# Tuning a minibinder against the ribonuclease VapC

VapC is a bacterial ribonuclease, the toxin in a toxin–antitoxin pair. The site used here combines a hydrophobic patch on its helices with a rim of charged residues, many of them acidic.

Target sequence: MSFVLDASVVVAWLLDDEDDPVARAVLERLASEAALVPQAWHVEVRSALLGAERRGRLQPAQADDCLGRARELPVQTDSSPDLDRAFALARARRLSVYDALYLELALRTGTPLATLDRALTGAARAESVGLVRGSTSPDSA

Starting minibinder, 82 residues: GIERDVERILAYLERENPALFRKGRLIYRLLGPRLKGLRWFFKVLYRDLSALPDPESQAFARVARRRVREVERMLRREARAR

The predicted pose of the binder on its target:
């Protein structure tokens, strides 16, 4: 089993944002399922962390710590994107080409997509790409 | 305390349930020792250990349940201090 992991999910984990049920479900899946990412994912995670530092949300040492944690995630980086297909998807679904790389990867591999981005969620639905859904919370403890 | 129980649970799982060990370790390494991360760690392990029939897993499930309650109290205290 595998799924495509959008950087938005990782950012939600690392920046201690709202306790999102999709983000929680993805973290549990990552222990037993392969996560697939486009090459751009690595850039996007770093860009988000540096942006949070520049806005004063993270001190530099905290951003370094978050990057270290992200580097340890068990992801598999795609090396064979169909860039012409990604371009066509970006045009058709009004995505950036960077966002379309996630959709292209999910379509090509026949795997669901994990994202918190509303535009990418909408595009995935339009293309009949499965979405990782929130799981039942383990809140009965 | 709390970190010792994390270590004890993970040591147990490393020996007896490698799949659950990988899950617990991932949650703790990504999100711990922040209180929200600890809450998630213990909630997940409580659920998953409770599903296992053996007495030692059930004993660790009870430890996890107790720590969920403790961490939730600490989180509520932090929220009121704002």
């Amino acid at each position: 089993m595998s799924f495509v992991l959008d950087a938005s999910v990782v950012v939600a984990w690392l920046l201690d944002d709202e306790d999102d049920p999709v983000a929680r479900a993805v973290l549990e899946r990552l222990a037993s399922e392969a996560a697939l990412v486009p090459q751009a994912w690595h850039v996007e995670v770093r860009s988000a962390l540096l942006g949070a530092e520049r806005r004063g949300r993270l001190q530099p040492a905290q951003a370094d710590d978050c990057l270290g944690r992200a580097r340890e995630l068990p992801v598999q980086t795609d090396s064979s994107p169909d860039l012409d297909r990604a371009f066509a998807l970006a045009r058709a679904r009004r995505l950036s080409v960077y966002d379309a790389l996630y959709l292209e990867l999910a379509l090509r591999t026949g795997t669901p997509l994990a994202t918190l981005d509303r535009a990418l969620t909408g595009a995935a639905r339009a293309e009949s790409v499965g979405l990782v859904r929130g799981s039942t919370s383990p809140d009965s403890a | 305390g709390i970190e010792r129980d994390v270590e004890r649970i993970l040591a147990y799982l490393e020996r007896e349930n490698p799949a659950l060990f990988r899950k617990g370790r991932l949650i703790y390494r990504l999100l711990g020792p922040r209180l929200k991360g600890l809450r998630w760690f213990f909630k997940v392990l409580y659920r998953d250990l409770s599903a296992l029939p053996d007495p030692e897993s059930q004993a660790f499930a009870r430890v996890a349940r107790r720590r969920v309650r403790e961490v939730e109290r600490m989180l509520r205290r932090e929220a009121r201090a704002r």

The binder met this site mainly through its second and third helices and the loop between them. Each variant was made from the best design so far, the baseline. All structures and outcomes came from computer prediction, and nothing was measured in a lab.

## 1. Lys23Arg and Leu26Asn

Against the baseline, the Lys23Arg and Leu26Asn variant lost heavily on predicted affinity. In the binder's second helix, Lys23 had formed a salt bridge with target Glu28, while Leu26 rested against target Leu27, Leu30 and Ala31. The variant had no reliable pose. Polar asparagine on a greasy surface is the likelier culprit, though neither mutation was tested alone.

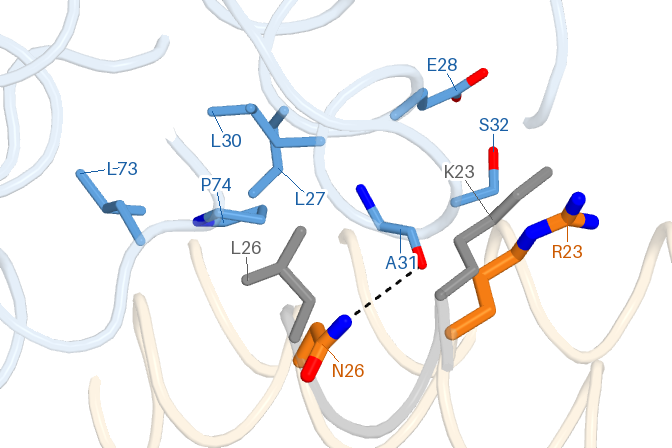
Lys23Arg and Leu26Asn near target Leu27, Glu28, Leu30 and Ala31, with old side chains in gray, new ones in orange and target residues in blue. The close-ups each come from a single predicted structure, whose polar contacts are dashed; a bond that most other predictions lack is treated as absent in the text.

## 2. Val44Tyr

Val44Tyr gave a binder predicted to be looser than the baseline. Val44, in the third helix, had sat against target Glu28. With tyrosine the complex could not be placed confidently, perhaps because the ring needed more room.

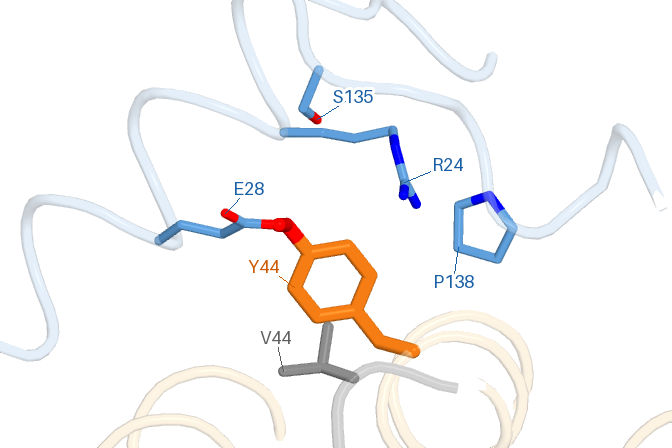
Val44Tyr beside target Arg24, Glu28 and Pro138.

## 3. Leu31Tyr and Trp40Phe

On this prediction, Leu31Tyr with Trp40Phe would make binding stronger. Tyr31 kept the leucine's contacts with target Trp13 and Leu27. In the third helix, Phe40 stayed against target Arg24 but traded Leu27 for Glu28. Binder Lys36 also gained a hydrogen bond to the target's Asp17 backbone, while Gly32 lost one to Arg69.

Tyrosine may have covered the patch more fully, or the smaller ring at 40 may have fitted better. The pair became the baseline together.

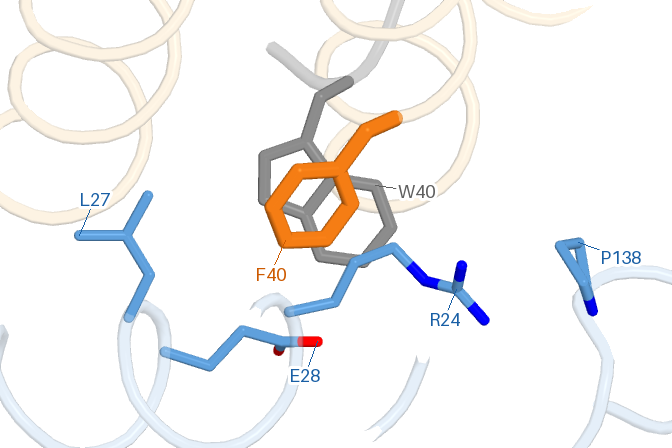
Trp40Phe among target Arg24, Leu27 and Glu28.

## 4. Ile27Val

The Ile27Val variant fell far behind the baseline in predicted affinity. The binder's Ile27, in the second helix, had touched the target's Leu27. Removing a single carbon left no dependable pose, which suggests that packing here was finely balanced.

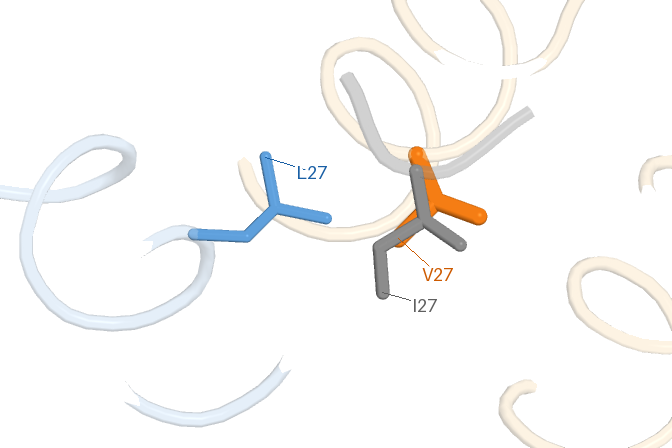
Ile27Val next to target Leu27.

## 5. Tyr31Gly

With Tyr31Gly, the binder was expected to hold much more loosely. Glycine removed the ring that had lain against target Trp13 and Leu27, and no convincing complex emerged. Besides leaving a gap, it may have weakened the second helix.

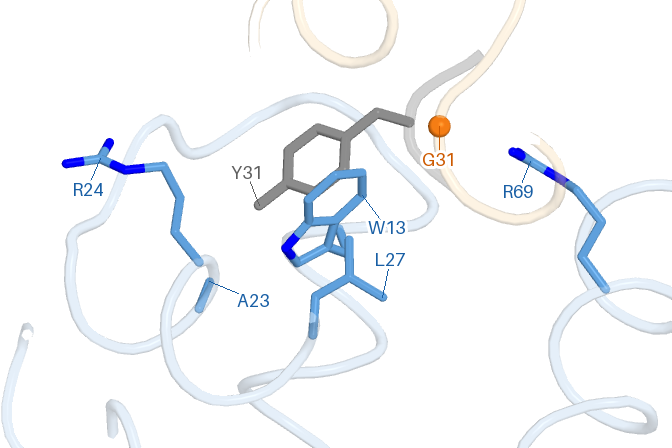
Tyr31Gly near target Trp13, Arg24 and Leu27.

## 6. Lys36Arg and Arg39Phe

Lys36Arg with Arg39Phe was predicted to weaken binding. In the third helix, Arg36 kept the hydrogen bond to the target's Asp17 backbone and added packing against Asp17 and Glu18. Phe39, however, gave up the salt bridge to target Asp19 and found no lasting partner. That lost charge pair plausibly outweighed the extra packing.

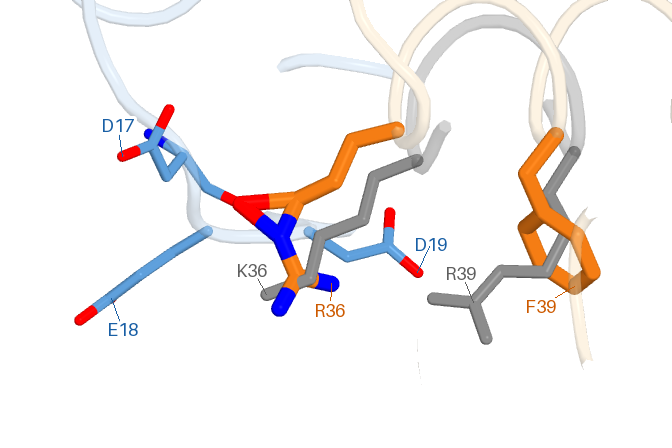
Lys36Arg and Arg39Phe beside target Asp17, Glu18 and Asp19.

## 7. Ile27Arg

Ile27Arg lost to the baseline by a wide margin on computed affinity. It put a long, charged side chain where isoleucine had met target Leu27, and the pose became uncertain. This hydrophobic spot probably could not accommodate the charge.

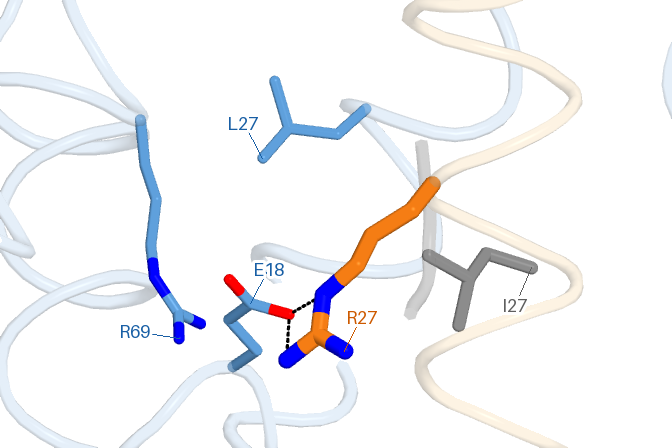
Ile27Arg with target Glu18, Leu27 and Arg69.

## 8. Phe40Tyr and Arg47Ile

Phe40Tyr with Arg47Ile yielded a much looser binder in the model. Phe40 had packed against target Arg24 and Glu28, and Arg47, further along the third helix, had formed a salt bridge with Glu28. No reliable pose remained. Isoleucine cannot make that bridge, though the added hydroxyl at 40 could also have mattered.

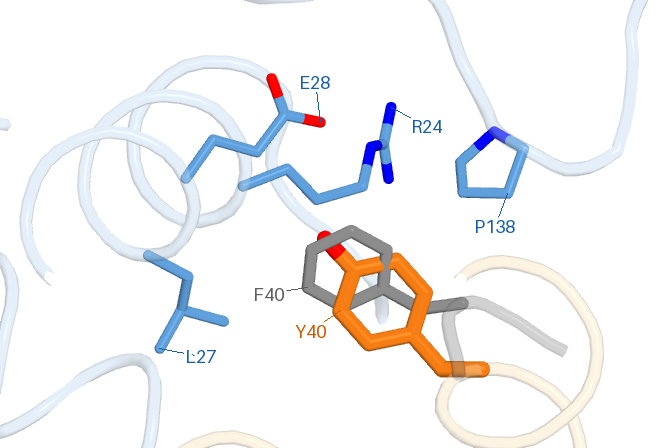
Phe40Tyr among target Arg24, Leu27 and Glu28.

## 9. Arg47His

On this prediction, Arg47His would make binding far weaker. Histidine is shorter than arginine and mostly neutral, a poor substitute in the salt bridge to target Glu28. This mutation alone left the binder without a clear placement, pointing to a need for reach and positive charge.

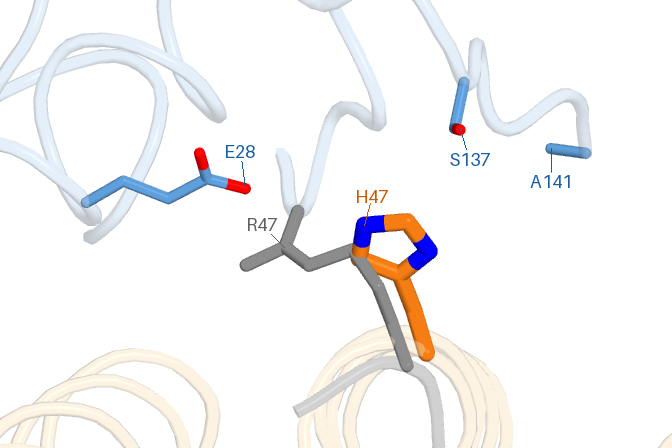
Arg47His near target Glu28, Ser137 and Ala141.

## 10. Arg29Gly and Leu30Phe

Against the baseline, Arg29Gly with Leu30Phe lost badly on predicted affinity. In the second helix, Gly29 gave up the salt bridge to target Glu72 and only grazed Arg69, previously a packing and hydrogen-bond partner. Phe30 kept the leucine's contacts with target Trp13, Leu27 and Leu73 and added Leu14. Yet binder Ile27 slipped off target Leu27, and Tyr31 off Trp13. The ring may have displaced its neighbors, compounding the loss of arginine.

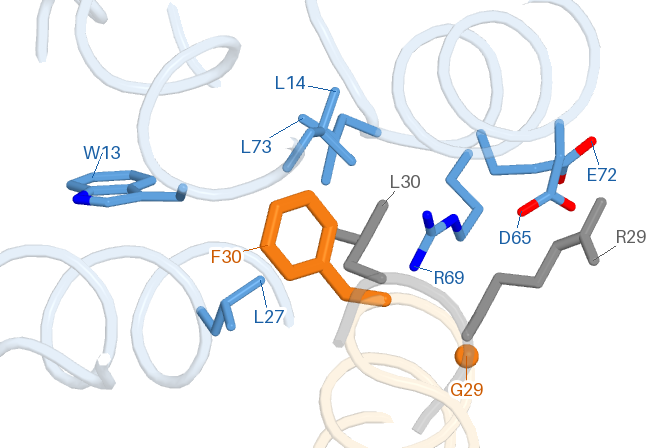
Arg29Gly and Leu30Phe near target Trp13, Leu27, Arg69 and Glu72.

## 11. Phe40Lys and Arg47Asn

The Phe40Lys and Arg47Asn binder was predicted to be far looser than the baseline. It lacked both the ring against target Arg24 and Glu28 and the arginine that bridged to Glu28. Either loss might explain why no trustworthy pose was found.

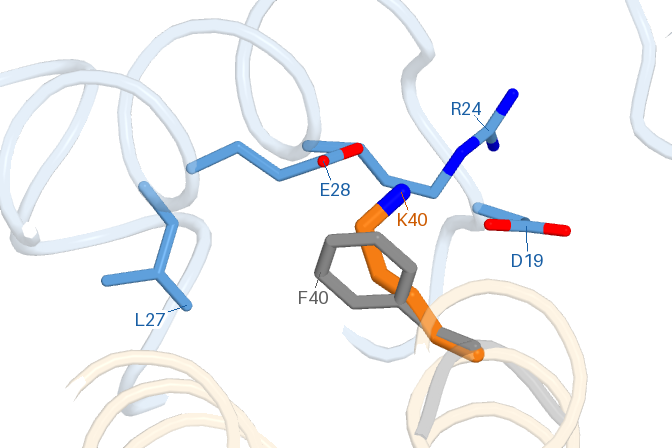
Phe40Lys, laid onto the earlier design's pose, near target Arg24, Leu27 and Glu28.

## 12. Ile27Val and Leu30Met

Ile27Val with Leu30Met was predicted to strengthen binding. Val27 still touched target Leu27. Met30 kept the leucine's packing against target Trp13, Leu27 and Leu73 and its backbone hydrogen bond to Arg69, and now packed against Arg69 too.

Ile27Val alone had fared very poorly on the same baseline, so methionine made the difference. Its flexible chain may have compensated for the smaller valine, although Met30 was never tried without Val27. Both were carried forward.

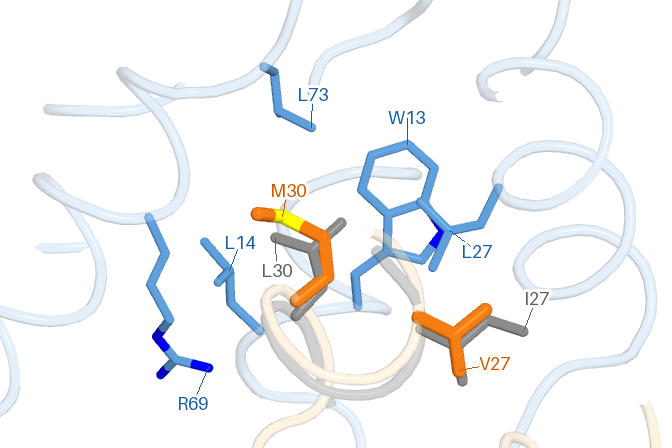
Ile27Val and Leu30Met against target Trp13, Leu27, Arg69 and Leu73.

## 13. Phe40Asn

The Phe40Asn variant trailed far behind the baseline on modelled affinity. Where the ring had rested on target Arg24 and Glu28, asparagine merely brushed Asp19 and Arg24. A new salt bridge from binder Arg29 to target Asp65 did not compensate. Position 40 seemed to need a broad nonpolar face.

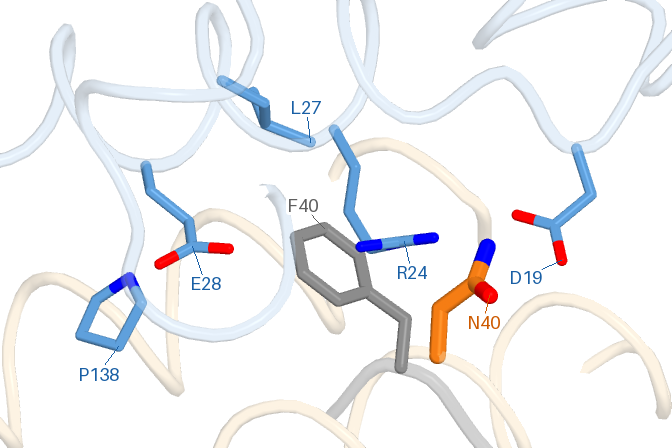
Phe40Asn near target Asp19, Arg24 and Glu28.

## 14. Val27Met and Met30Gly

Val27Met with Met30Gly gave a binder expected to be much looser. Glycine erased the side chain that had spanned target Trp13, Leu27, Arg69 and Leu73, and the model settled on no clear pose. A longer residue at binder position 27 apparently could not stand in for it.

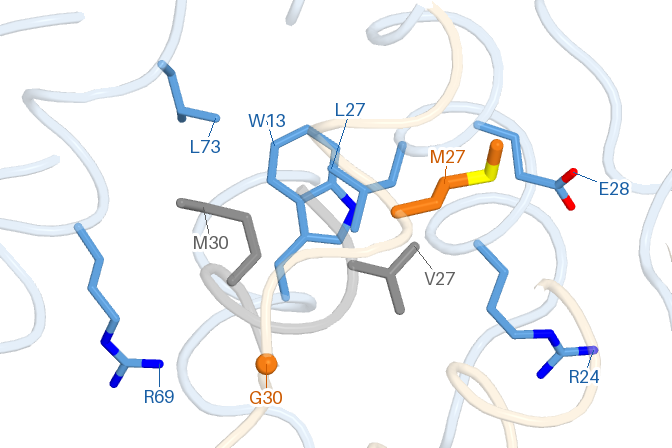
Val27Met and Met30Gly, laid onto the earlier design's pose, near target Trp13, Leu27 and Leu73.

## 15. Gly32Ser and Arg39Tyr

On this prediction, Gly32Ser with Arg39Tyr would weaken binding sharply. In the binder's loop, Ser32 turned a faint contact with target Arg69 into a backbone hydrogen bond. But Tyr39 lost the Asp19 salt bridge and made no stable contact, while binder Arg34 and Lys36 lost hydrogen bonds to the target's Leu14 and Asp17 backbone. The missing charge, a shifted loop or both could be responsible.

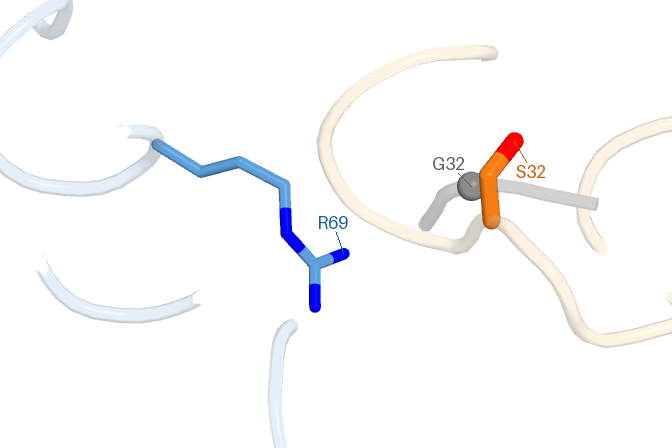
Gly32Ser beside target Arg69.

## 16. Lys36Val

Against the baseline, Lys36Val won on predicted affinity and was carried forward. Valine kept the packing against target Asp17 but lost the hydrogen bond to its backbone. Elsewhere, binder Phe40 regained contact with target Leu27, and Arg34 no longer sat near the like-charged target Arg69. Those shifts may have helped, since the contacts at 36 alone do not explain the gain.

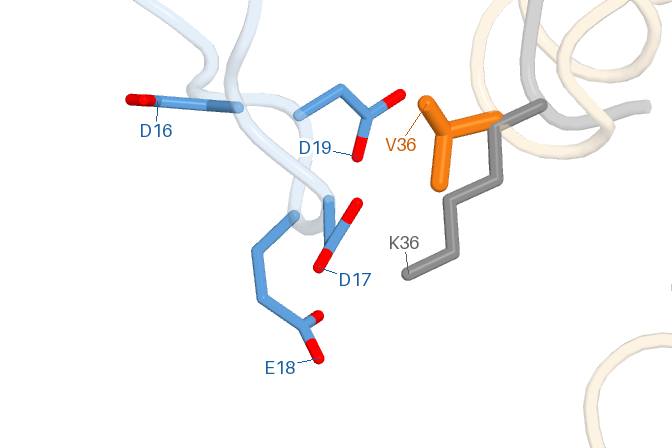
Lys36Val beside target Asp16, Asp17, Glu18 and Asp19.

## 17. Arg34Tyr

Arg34Tyr produced a far looser binder in the prediction. From the binder's loop, Arg34 had hydrogen-bonded to the backbone of target Trp13, Leu14 and Asp16. Tyrosine kept the packing against Leu15 and added Asp17, but retained only the Leu14 bond. Binder Lys23 also lost its salt bridge to target Glu28. A hydroxyl probably could not replace arginine's fan of hydrogen-bond donors.

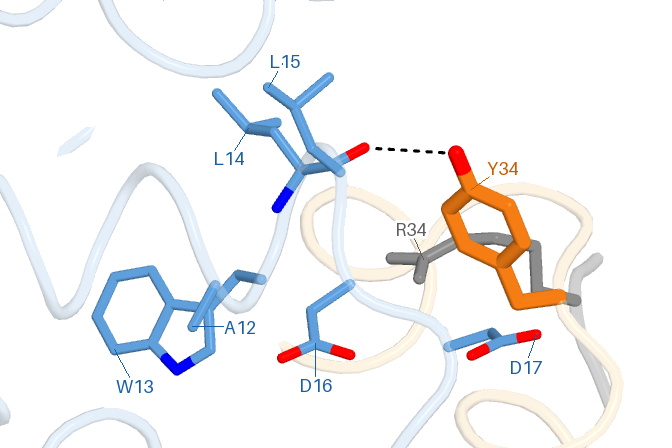
Arg34Tyr along target Trp13, Leu14, Leu15, Asp16 and Asp17.

## 18. Tyr31Asp and Arg39Asn

Tyr31Asp with Arg39Asn was predicted to make binding much weaker. It swapped the ring against target Trp13 and Leu27 for a negative charge and removed the salt bridge to Asp19. No credible pose survived, and either change could have contributed.

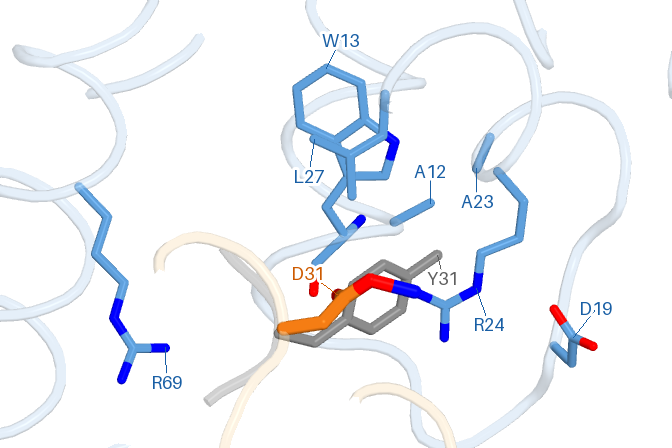
Tyr31Asp near target Trp13, Asp19 and Leu27.

## What the predictions favor against VapC

The best design was variant 16, carrying Ile27Val, Leu30Met, Leu31Tyr, Lys36Val and Trp40Phe. It had a confidently modelled interface and far better predicted binding than the start.

Final sequence: GIERDVERILAYLERENPALFRKGRLVYRMYGPRLVGLRFFFKVLYRDLSALPDPESQAFARVARRRVREVERMLRREARAR

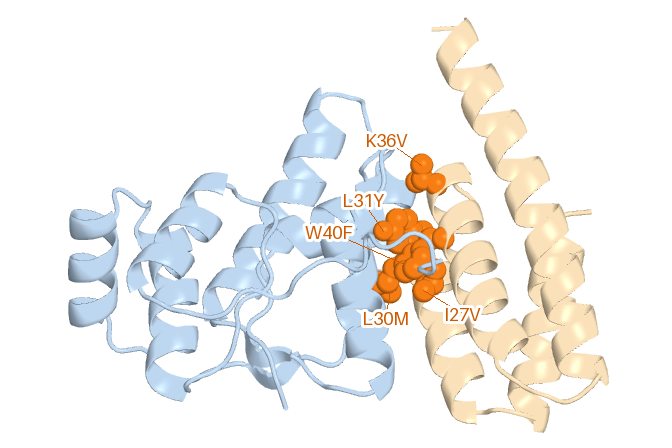
The final complex, with the target in pale blue, the binder in pale orange and side chains that differ from the start as orange spheres.

The predictions favor a hydrophobic center: binder Leu26, Val27, Met30, Tyr31 and Phe40 gathered around target Leu27, with Met30 and Tyr31 also covering Trp13. Fit mattered, as valine at 27 was favored only alongside methionine at 30. Compact valines suited positions 36 and 44.

At the rim, they favor long, positive side chains. The evidence is clearest for binder Arg34, which held the target's backbone, and Arg47, which paired with Glu28. Lys23, Arg29 and Arg39 bridged to target Glu28, Asp65 and Glu72, and Asp19, respectively, and also look worth keeping, though they were changed only in combination.

The changes to avoid, on these predictions, are glycine, charges or small polar residues in the hydrophobic center, a bulky ring at 44, and trading a rim arginine for a neutral side chain.